# Substitutions in a minibinder for the B30.2/SPRY domain of RNF135

The target was the B30.2/SPRY domain of the human E3 ubiquitin-protein ligase RNF135: PDQSHPALRRASRFAQWAIHPTFNLKSLSCSLEVSKDSRTVTVSHRPQPYRWSCERFSTSQVLCSQALSSGKHYWEVDTRNCSHWAVGVASWEMSRDQVLGRTMDSCCVEWKGTSQLSAWHMVKETVLGSDRPGVVGIWLNLEEGKLAFYSVDNQEKLLYECTISASSPLYPAFWLYGLHPGNYLIIKQVKV

The starting design was a 63-residue minibinder: MEREAQRLFREVARRAARRIERTGDEEEAYRVEWDAMRLLHEIIVYGSPRAFRKLERLYRRLR

This is the structural model for those sequences.
Amino acid sequence: PDQSHPALRRASRFAQWAIHPTFNLKSLSCSLEVSKDSRTVTVSHRPQPYRWSCERFSTSQVLCSQALSSGKHYWEVDTRNCSHWAVGVASWEMSRDQVLGRTMDSCCVEWKGTSQLSAWHMVKETVLGSDRPGVVGIWLNLEEGKLAFYSVDNQEKLLYECTISASSPLYPAFWLYGLHPGNYLIIKQVKV
Amino acid sequence: MEREAQRLFREVARRAARRIERTGDEEEAYRVEWDAMRLLHEIIVYGSPRAFRKLERLYRRLR
Repeated sequence: PDQSHPALRRASRFAQWAIHPTFNLKSLSCSLEVSKDSRTVTVSHRPQPYRWSCERFSTSQVLCSQALSSGKHYWEVDTRNCSHWAVGVASWEMSRDQVLGRTMDSCCVEWKGTSQLSAWHMVKETVLGSDRPGVVGIWLNLEEGKLAFYSVDNQEKLLYECTISASSPLYPAFWLYGLHPGNYLIIKQVKV
Repeated sequence: MEREAQRLFREVARRAARRIERTGDEEEAYRVEWDAMRLLHEIIVYGSPRAFRKLERLYRRLR
């Protein structure tokens, strides 16, 4: 019954491990703006006058501040208003002039804008299909070395799962590569 | 074409950073990064040879 009504989505089976990451302003690209509550990241209309730092991404990417080094963690991203995106995890050491998924120290699910959802793991692409998820749930179980991505629009649907071994903390990570200003991603409040 | 475009973008980003160190002009560096990023995205999304040539010219101009 509850699964048949989109507005009444049931709590995730991972809800007890929910985290609500916040965007890290030191990593924030000058092409992005972050809302006051640090839940929404938006593609800017023009380059923002942020202070230069070698930690700042050269492309439209941002990391969160939460370093995930042990335990189990779950967070959700609303992707409905971003035409081209990737969401996932990366080490803090990820090169600031490369992009999420195209480095050995990052892993993501990527919506390519037309009809292709892909996963990137170990710099290898796995095509997942043509169905666009509206909300992506990310499950990170560092106790078992597992990372999984779910579509959580109607019911939880596994999109991709992999074994992950991190020698350093992992951070939630975002790439917004739609070209239109005003594209945005939202870190959702996970219902408990 | 994506792989080559990303390699070229990395070189543009590196040159922009060196210009900041030399001149202190952060606004110029961010303008360069902005232009390069938009060209990179156009190449990735549309496979545009014109955007690729523009990115090459931008790279060469930064010397």

The site consisted mostly of loops, and two binder helices lay across it. At one end, target Trp52 met binder Ile20, Glu26, Tyr30 and Glu33. In the middle, binder Phe9 and Met37 covered target Ser58, Thr59 and Ser60. At the other end, binder His41, Ile44 and Val45 faced a largely nonpolar patch formed by target His84, Trp175, Tyr177 and Leu179. Helix 1 also formed salt bridges with target Asp97 and Arg102.

All structures and binding effects described here were computed, not measured. Each mutant was built from, and compared with, the best design so far, called the reference.

1. E33L/H41F replaced two polar residues of helix 2. Glu33 had rested against target Trp52 and Ser58, while His41 had touched target Tyr177 and Leu179 and hydrogen-bonded to the Tyr177 backbone. By the model, the mutant was far less likely to bind, and the starting design remained the reference. No reliable pose emerged. Neither new side chain can make ordinary hydrogen bonds, which may have mattered, but their effects could not be separated.

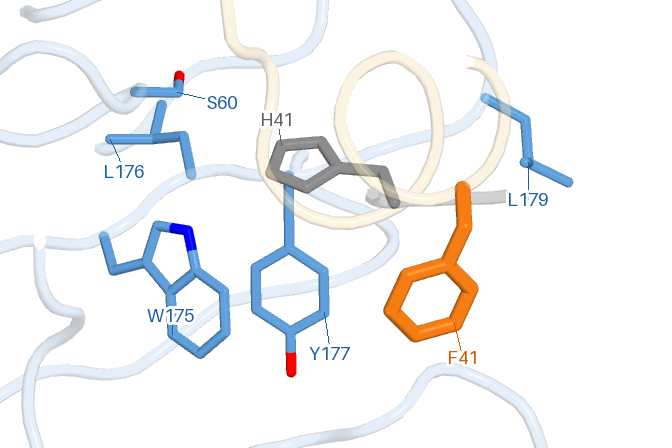
H41F beside target Trp175, Tyr177 and Leu179, with the old side chain gray, the new one orange and target residues blue. The close-ups each come from a single predicted structure, whose polar contacts are dashed; the description keeps to bonds found in a majority of the models.

2. I20V/Y30Q shortened two side chains that met target Trp52. Tyr30, in helix 2, had also touched target Cys30 and hydrogen-bonded to Arg56 and the backbone of Tyr50 and Arg51. The model rated this mutant more likely to bind, and it became the reference. Val20 still reached Trp52 from helix 1, whereas Gln30 kept just the Cys30 contact and the bond to Tyr50. A slim amide may have suited this loop better than a ring, although the contacts alone did not explain the gain.

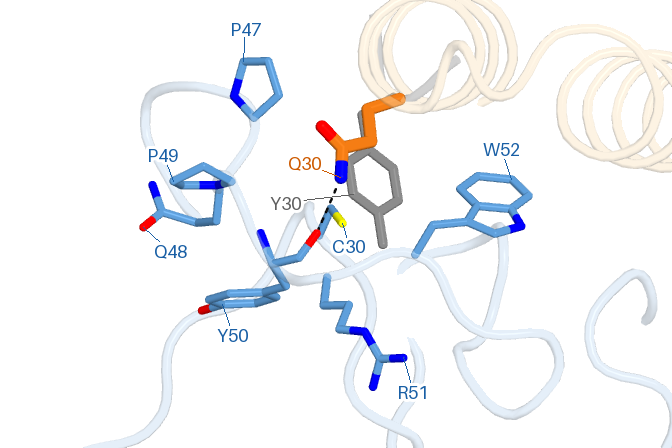
Y30Q with target Cys30, Tyr50, Arg51 and Trp52.

3. R10Q/E33Q neutralized a charge on each helix. Arg10 had lain against target Asp97 and Gln98, and Glu33 against target Trp52 and Ser58, with a hydrogen bond to the serine. The predicted likelihood of binding hardly moved, so the reference was kept. Both glutamines preserved the packing, and Gln10 gained a hydrogen bond to Asp97 as position 33 lost its own. Either the charges mattered little or the changes offset each other.

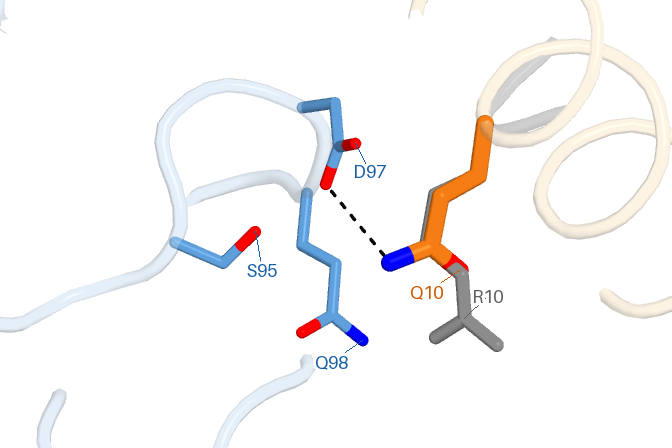
R10Q near target Ser95, Asp97 and Gln98.

4. R10Q/E33Q/E42R combined the same pair with a charge reversal in helix 2, where Glu42 had made no lasting target contact. This mutant was more likely to bind, by the model, and all three substitutions were carried forward. The glutamines packed as before, Arg42 grazed target Leu179, and binder Val45 now reached that leucine too. Comparison with mutant 3 pointed to E42R as the useful change in this background. With so light a contact, it may have acted through overall charge or the seating of the helix.

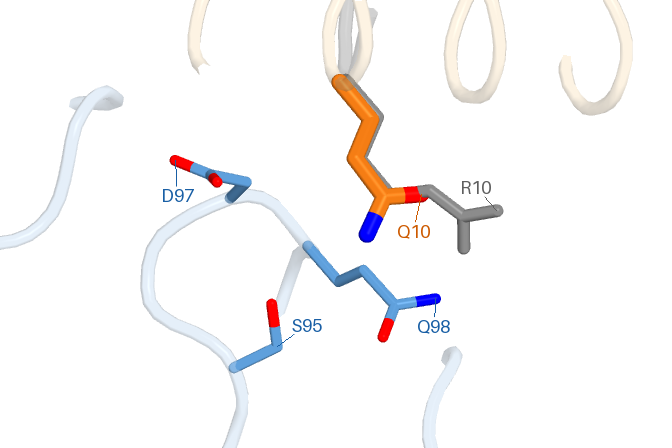
R10Q in the triple mutant, with target Ser95, Asp97 and Gln98.

5. V12T/A16I altered two helix 1 residues, neither of which had steadily touched the target. Binding became slightly more likely in the model, and the mutant took over as the reference. Thr12 stayed out of the interface, but Ile16 joined the side chains around target Trp52. Extra nonpolar cover for the indole ring was a plausible source of the small gain, though A16I was not tested alone.

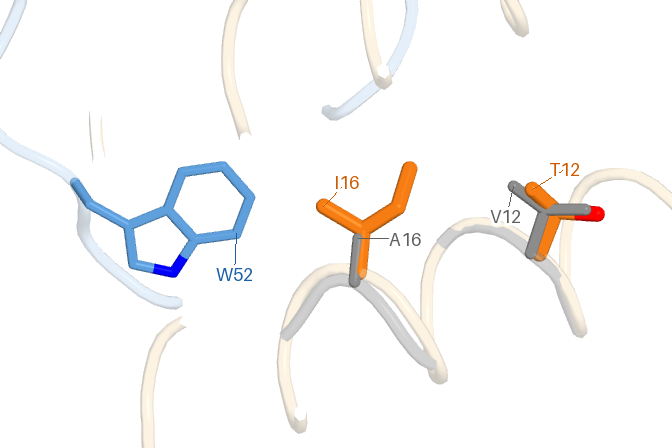
A16I and V12T with target Trp52.

6. Q10E/A29M changed Gln10, which adjoined target Asp97 and Gln98, and Ala29 of helix 2, which sat against target Trp52. The model judged the mutant less likely to bind, and it was set aside. Glu10 kept the same neighbors, Met29 only brushed Trp52, and binder Glu26 lost its hydrogen bond to the Trp52 backbone. Repulsion between Glu10 and Asp97 was one possible cause, and a methionine too long for the alanine's space was another.

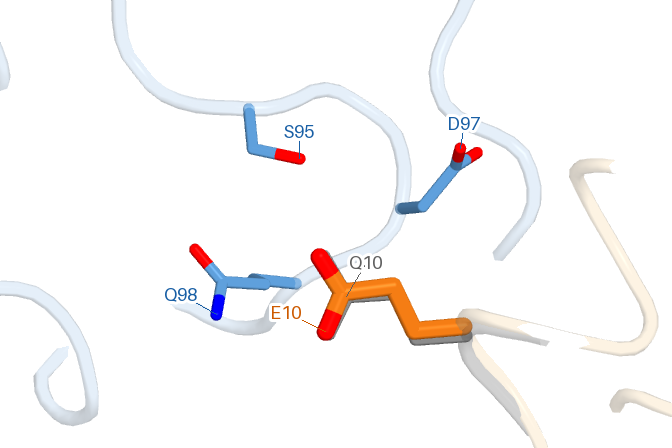
Q10E facing target Ser95, Asp97 and Gln98.

7. Q6P/Q30V replaced two glutamines. Gln6 of helix 1 had skimmed target Val99 and Arg102, while Gln30 had contacted target Cys30 and Pro49 and bonded to the Tyr50 backbone. Binding was predicted to be less likely, and the reference stood. Pro6 made no steady contact, and Val30 met target Cys30, Pro47 and Trp52 without the hydrogen bond. That loss may have been costly, as may proline's tendency to disrupt a helix.

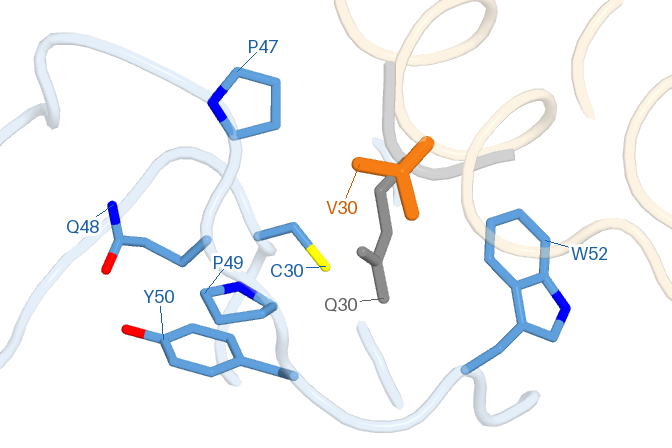
Q30V among target Cys30, Pro47, Tyr50 and Trp52.

8. Q33P/H41F/V45I ran along helix 2. Gln33 had touched target Trp52 and Ser58, His41 had met target Tyr177, and Val45 had spanned target His84, Tyr177 and Leu179. The mutant was much less likely to bind, according to the model, and was dropped. Phe41 spread across target His84, Tyr177, Gly178 and Leu179, but Pro33 kept only Ser58 and Ile45 only His84. Binder Met37 also withdrew from target Ser31 and Ser60. A mid-helix proline, the larger ring or both may have unseated the helix.

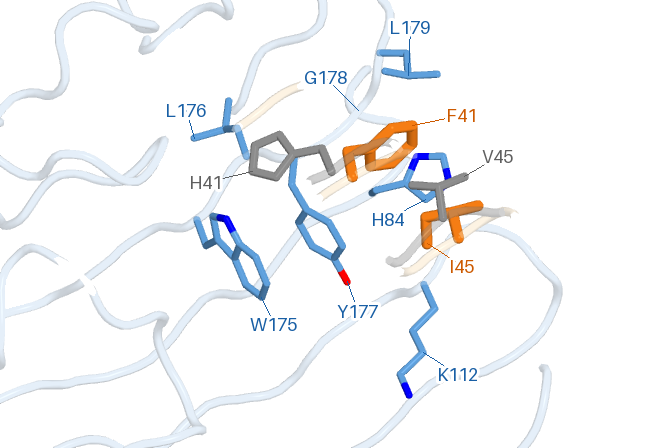
H41F and V45I against target His84, Trp175, Tyr177 and Leu179.

9. Q33N/Y46L trimmed Gln33, beside target Trp52 and Ser58, and Tyr46, which leaned on target Leu179 from farther along helix 2. The model found binding about as likely as before, and neither substitution was retained. Asn33 gave up Trp52 but hydrogen-bonded to the Ser58 backbone, while Leu46 maintained the Leu179 contact. Position 33 thus appeared to accept another amide, and position 46 seemed not to need a ring.

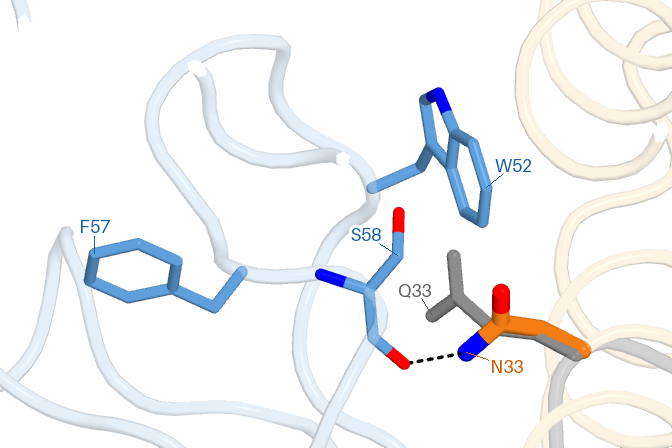
Q33N with target Trp52, Phe57 and Ser58.

10. A13S/Q33W added a hydroxyl to Ala13, a helix 1 neighbor of target Asp97, and put an indole where Gln33 had met target Trp52 and Ser58. The computed likelihood of binding fell sharply, leaving the reference in place. Ser13 hydrogen-bonded to Ser58 and Trp33 kept both partners, yet binder Ile16 and Ala29 parted from Trp52. The bulky ring probably disturbed the cluster around that target residue.

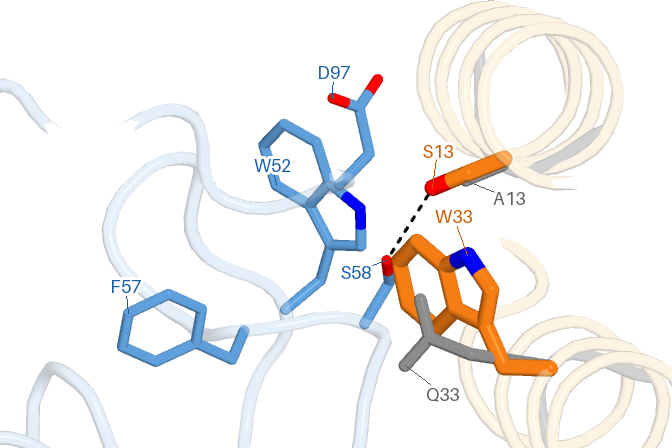
Q33W and A13S near target Trp52, Ser58 and Asp97.

11. A13Q/H41L lengthened Ala13, next to target Asp97, and removed the imidazole that had lain on target Tyr177. By the model this mutant was less likely to bind, so it was not kept. Gln13 added target Ser58 and Leu41 added target Leu179, but binder Met37 lost target Ser31 and Ser60, and binder Gln30 lost target Cys30. The local gains may have come at the expense of the wider fit.

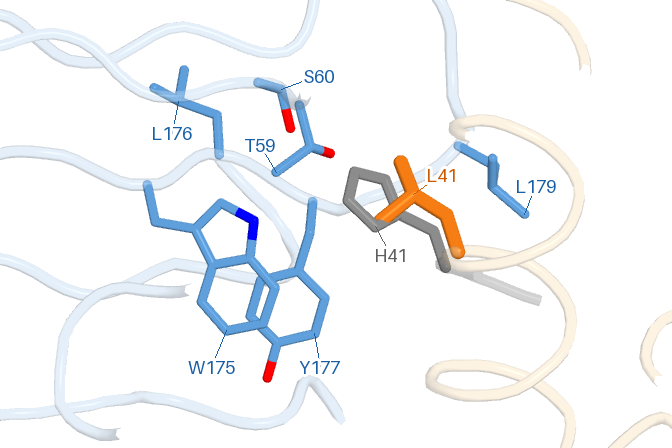
H41L with target Thr59, Ser60, Tyr177 and Leu179.

12. W34S/H41Q/V45D changed three contact residues of helix 2. Trp34 had covered target Ser31, His45, Arg46 and Pro47, and His41 and Val45 had occupied the target's Tyr177 patch. The model made binding far less likely, and the mutant was discarded. Its placement was too uncertain for contacts to be assigned. Removing a broad aromatic surface and bringing a carboxylate to a nonpolar patch could each have contributed.

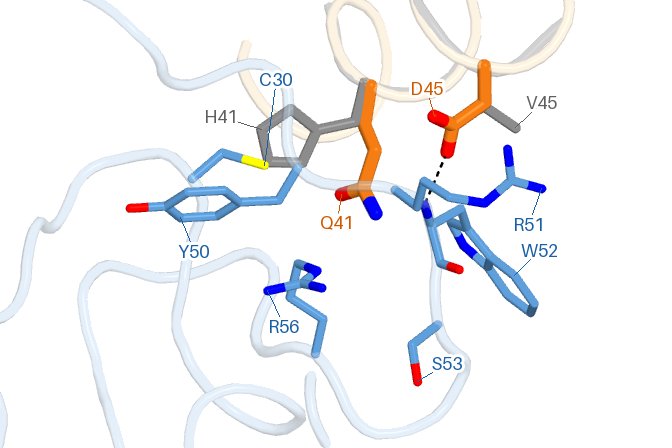
H41Q and V45D, with the old binder overlaid on the new pose, near target Cys30, Tyr50, Trp52 and Arg56.

13. Q33M/H41F placed hydrophobic side chains where Gln33 had touched target Trp52 and Ser58 and His41 had touched target Tyr177. Binding was much less likely in the prediction, and the reference was unchanged. As with mutant 1, no trustworthy pose was found. The repetition suggested that at least one of these positions needed its polarity or its particular shape.

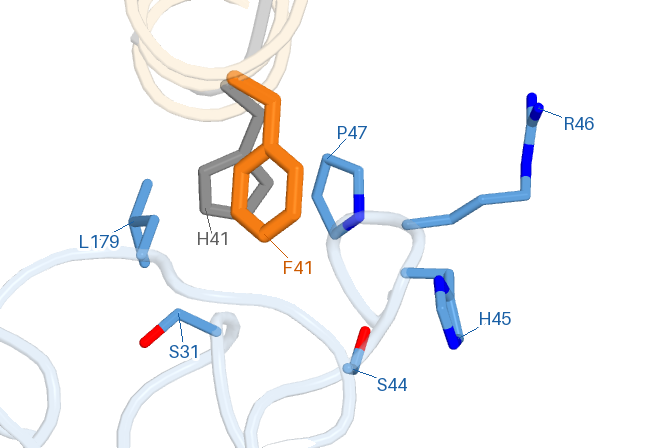
H41F, with the old binder overlaid on the new pose, near target Ser31, His45, Arg46 and Leu179.

14. Q30L/R38M/V45W lay wholly in helix 2. Gln30 had bonded to the target's Tyr50 backbone, Arg38 had lightly touched target Leu179 and Pro181, and Val45 had sat on the Tyr177 patch. The mutant was less likely to bind, by the model, and was passed over. Leu30 met target Cys30 and Trp52 without a hydrogen bond, Met38 reached Tyr177, and Trp45 extended over target His84, Trp85, Glu110, Trp111, Lys112 and Trp175. Meanwhile binder Trp34 lost target Ser31 and Arg46, and binder Ile44 lost Tyr177. The new packing apparently did not repay these losses.

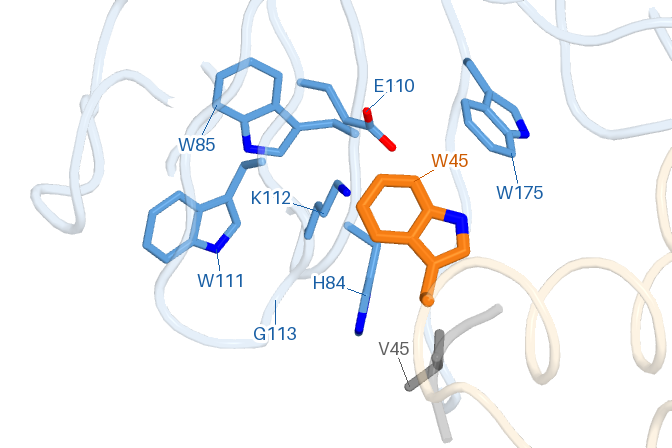
V45W among target His84, Trp85, Lys112 and Trp175.

15. A13L/E26F/Q33Y enlarged Ala13, beside target Asp97, and two helix 2 residues that flanked target Trp52. Of these, Glu26 had also hydrogen-bonded to the Trp52 backbone. The model rated the mutant far less likely to bind, and the reference held. The binder shifted: Leu13 scarcely reached target Ser58, Phe26 had no steady partner, and Tyr33 met target Pro47 and bonded to the Ser58 backbone. Binder Ile16 and Val20 both left Trp52, suggesting that the added bulk had broken up that cluster.

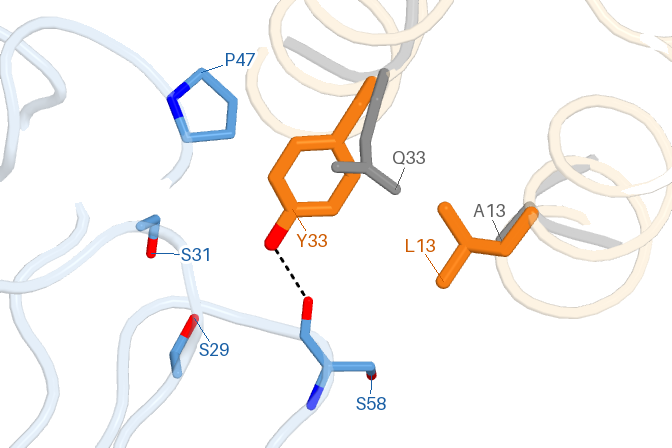
Q33Y and A13L, with the old binder overlaid on the new pose, near target Ser31, Pro47 and Ser58.

The best design was mutant 5, which carried R10Q/V12T/A16I/I20V/Y30Q/E33Q/E42R. Its interface was confidently predicted, and by the model it was far more likely to bind than the starting design.

Its sequence was: MEREAQRLFQETARRIARRVERTGDEEEAQRVQWDAMRLLHRIIVYGSPRAFRKLERLYRRLR

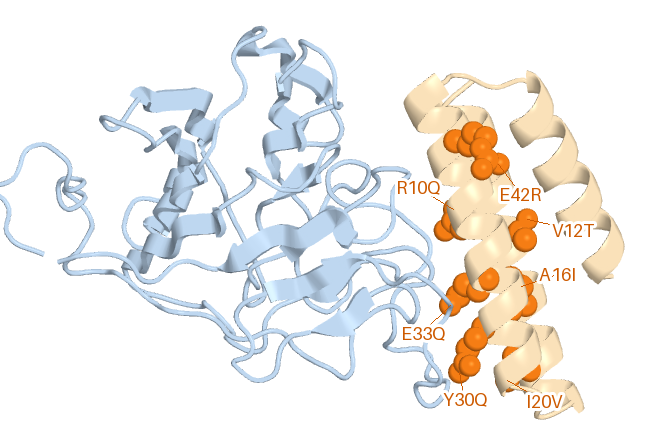
The final complex, with the target pale blue, the binder pale orange and side chains that differ from the start as orange spheres.

Taken together, the predictions favored a binder that held both ends of the site. Around target Trp52, they favored modest nonpolar side chains (Ile16, Val20 and Ala29) alongside polar ones that bonded to the loop backbone (Glu26 and Gln30). Binder Phe9, Trp34 and Met37 supplied large hydrophobic surfaces in the middle. His41, Ile44 and Val45 fitted the target's Tyr177 patch, with arginine preferred to glutamate at neighboring position 42. Position 33 accommodated glutamate, glutamine or asparagine.

The predictions disfavored mutants with hydrophobic or aromatic residues at binder position 33, replacements of His41, prolines in the helices, or an acid facing target Asp97. These changes always came with other substitutions, so each warning is an inference. Larger side chains often gained local contacts while established ones were lost elsewhere, and the model favored keeping the whole interface seated.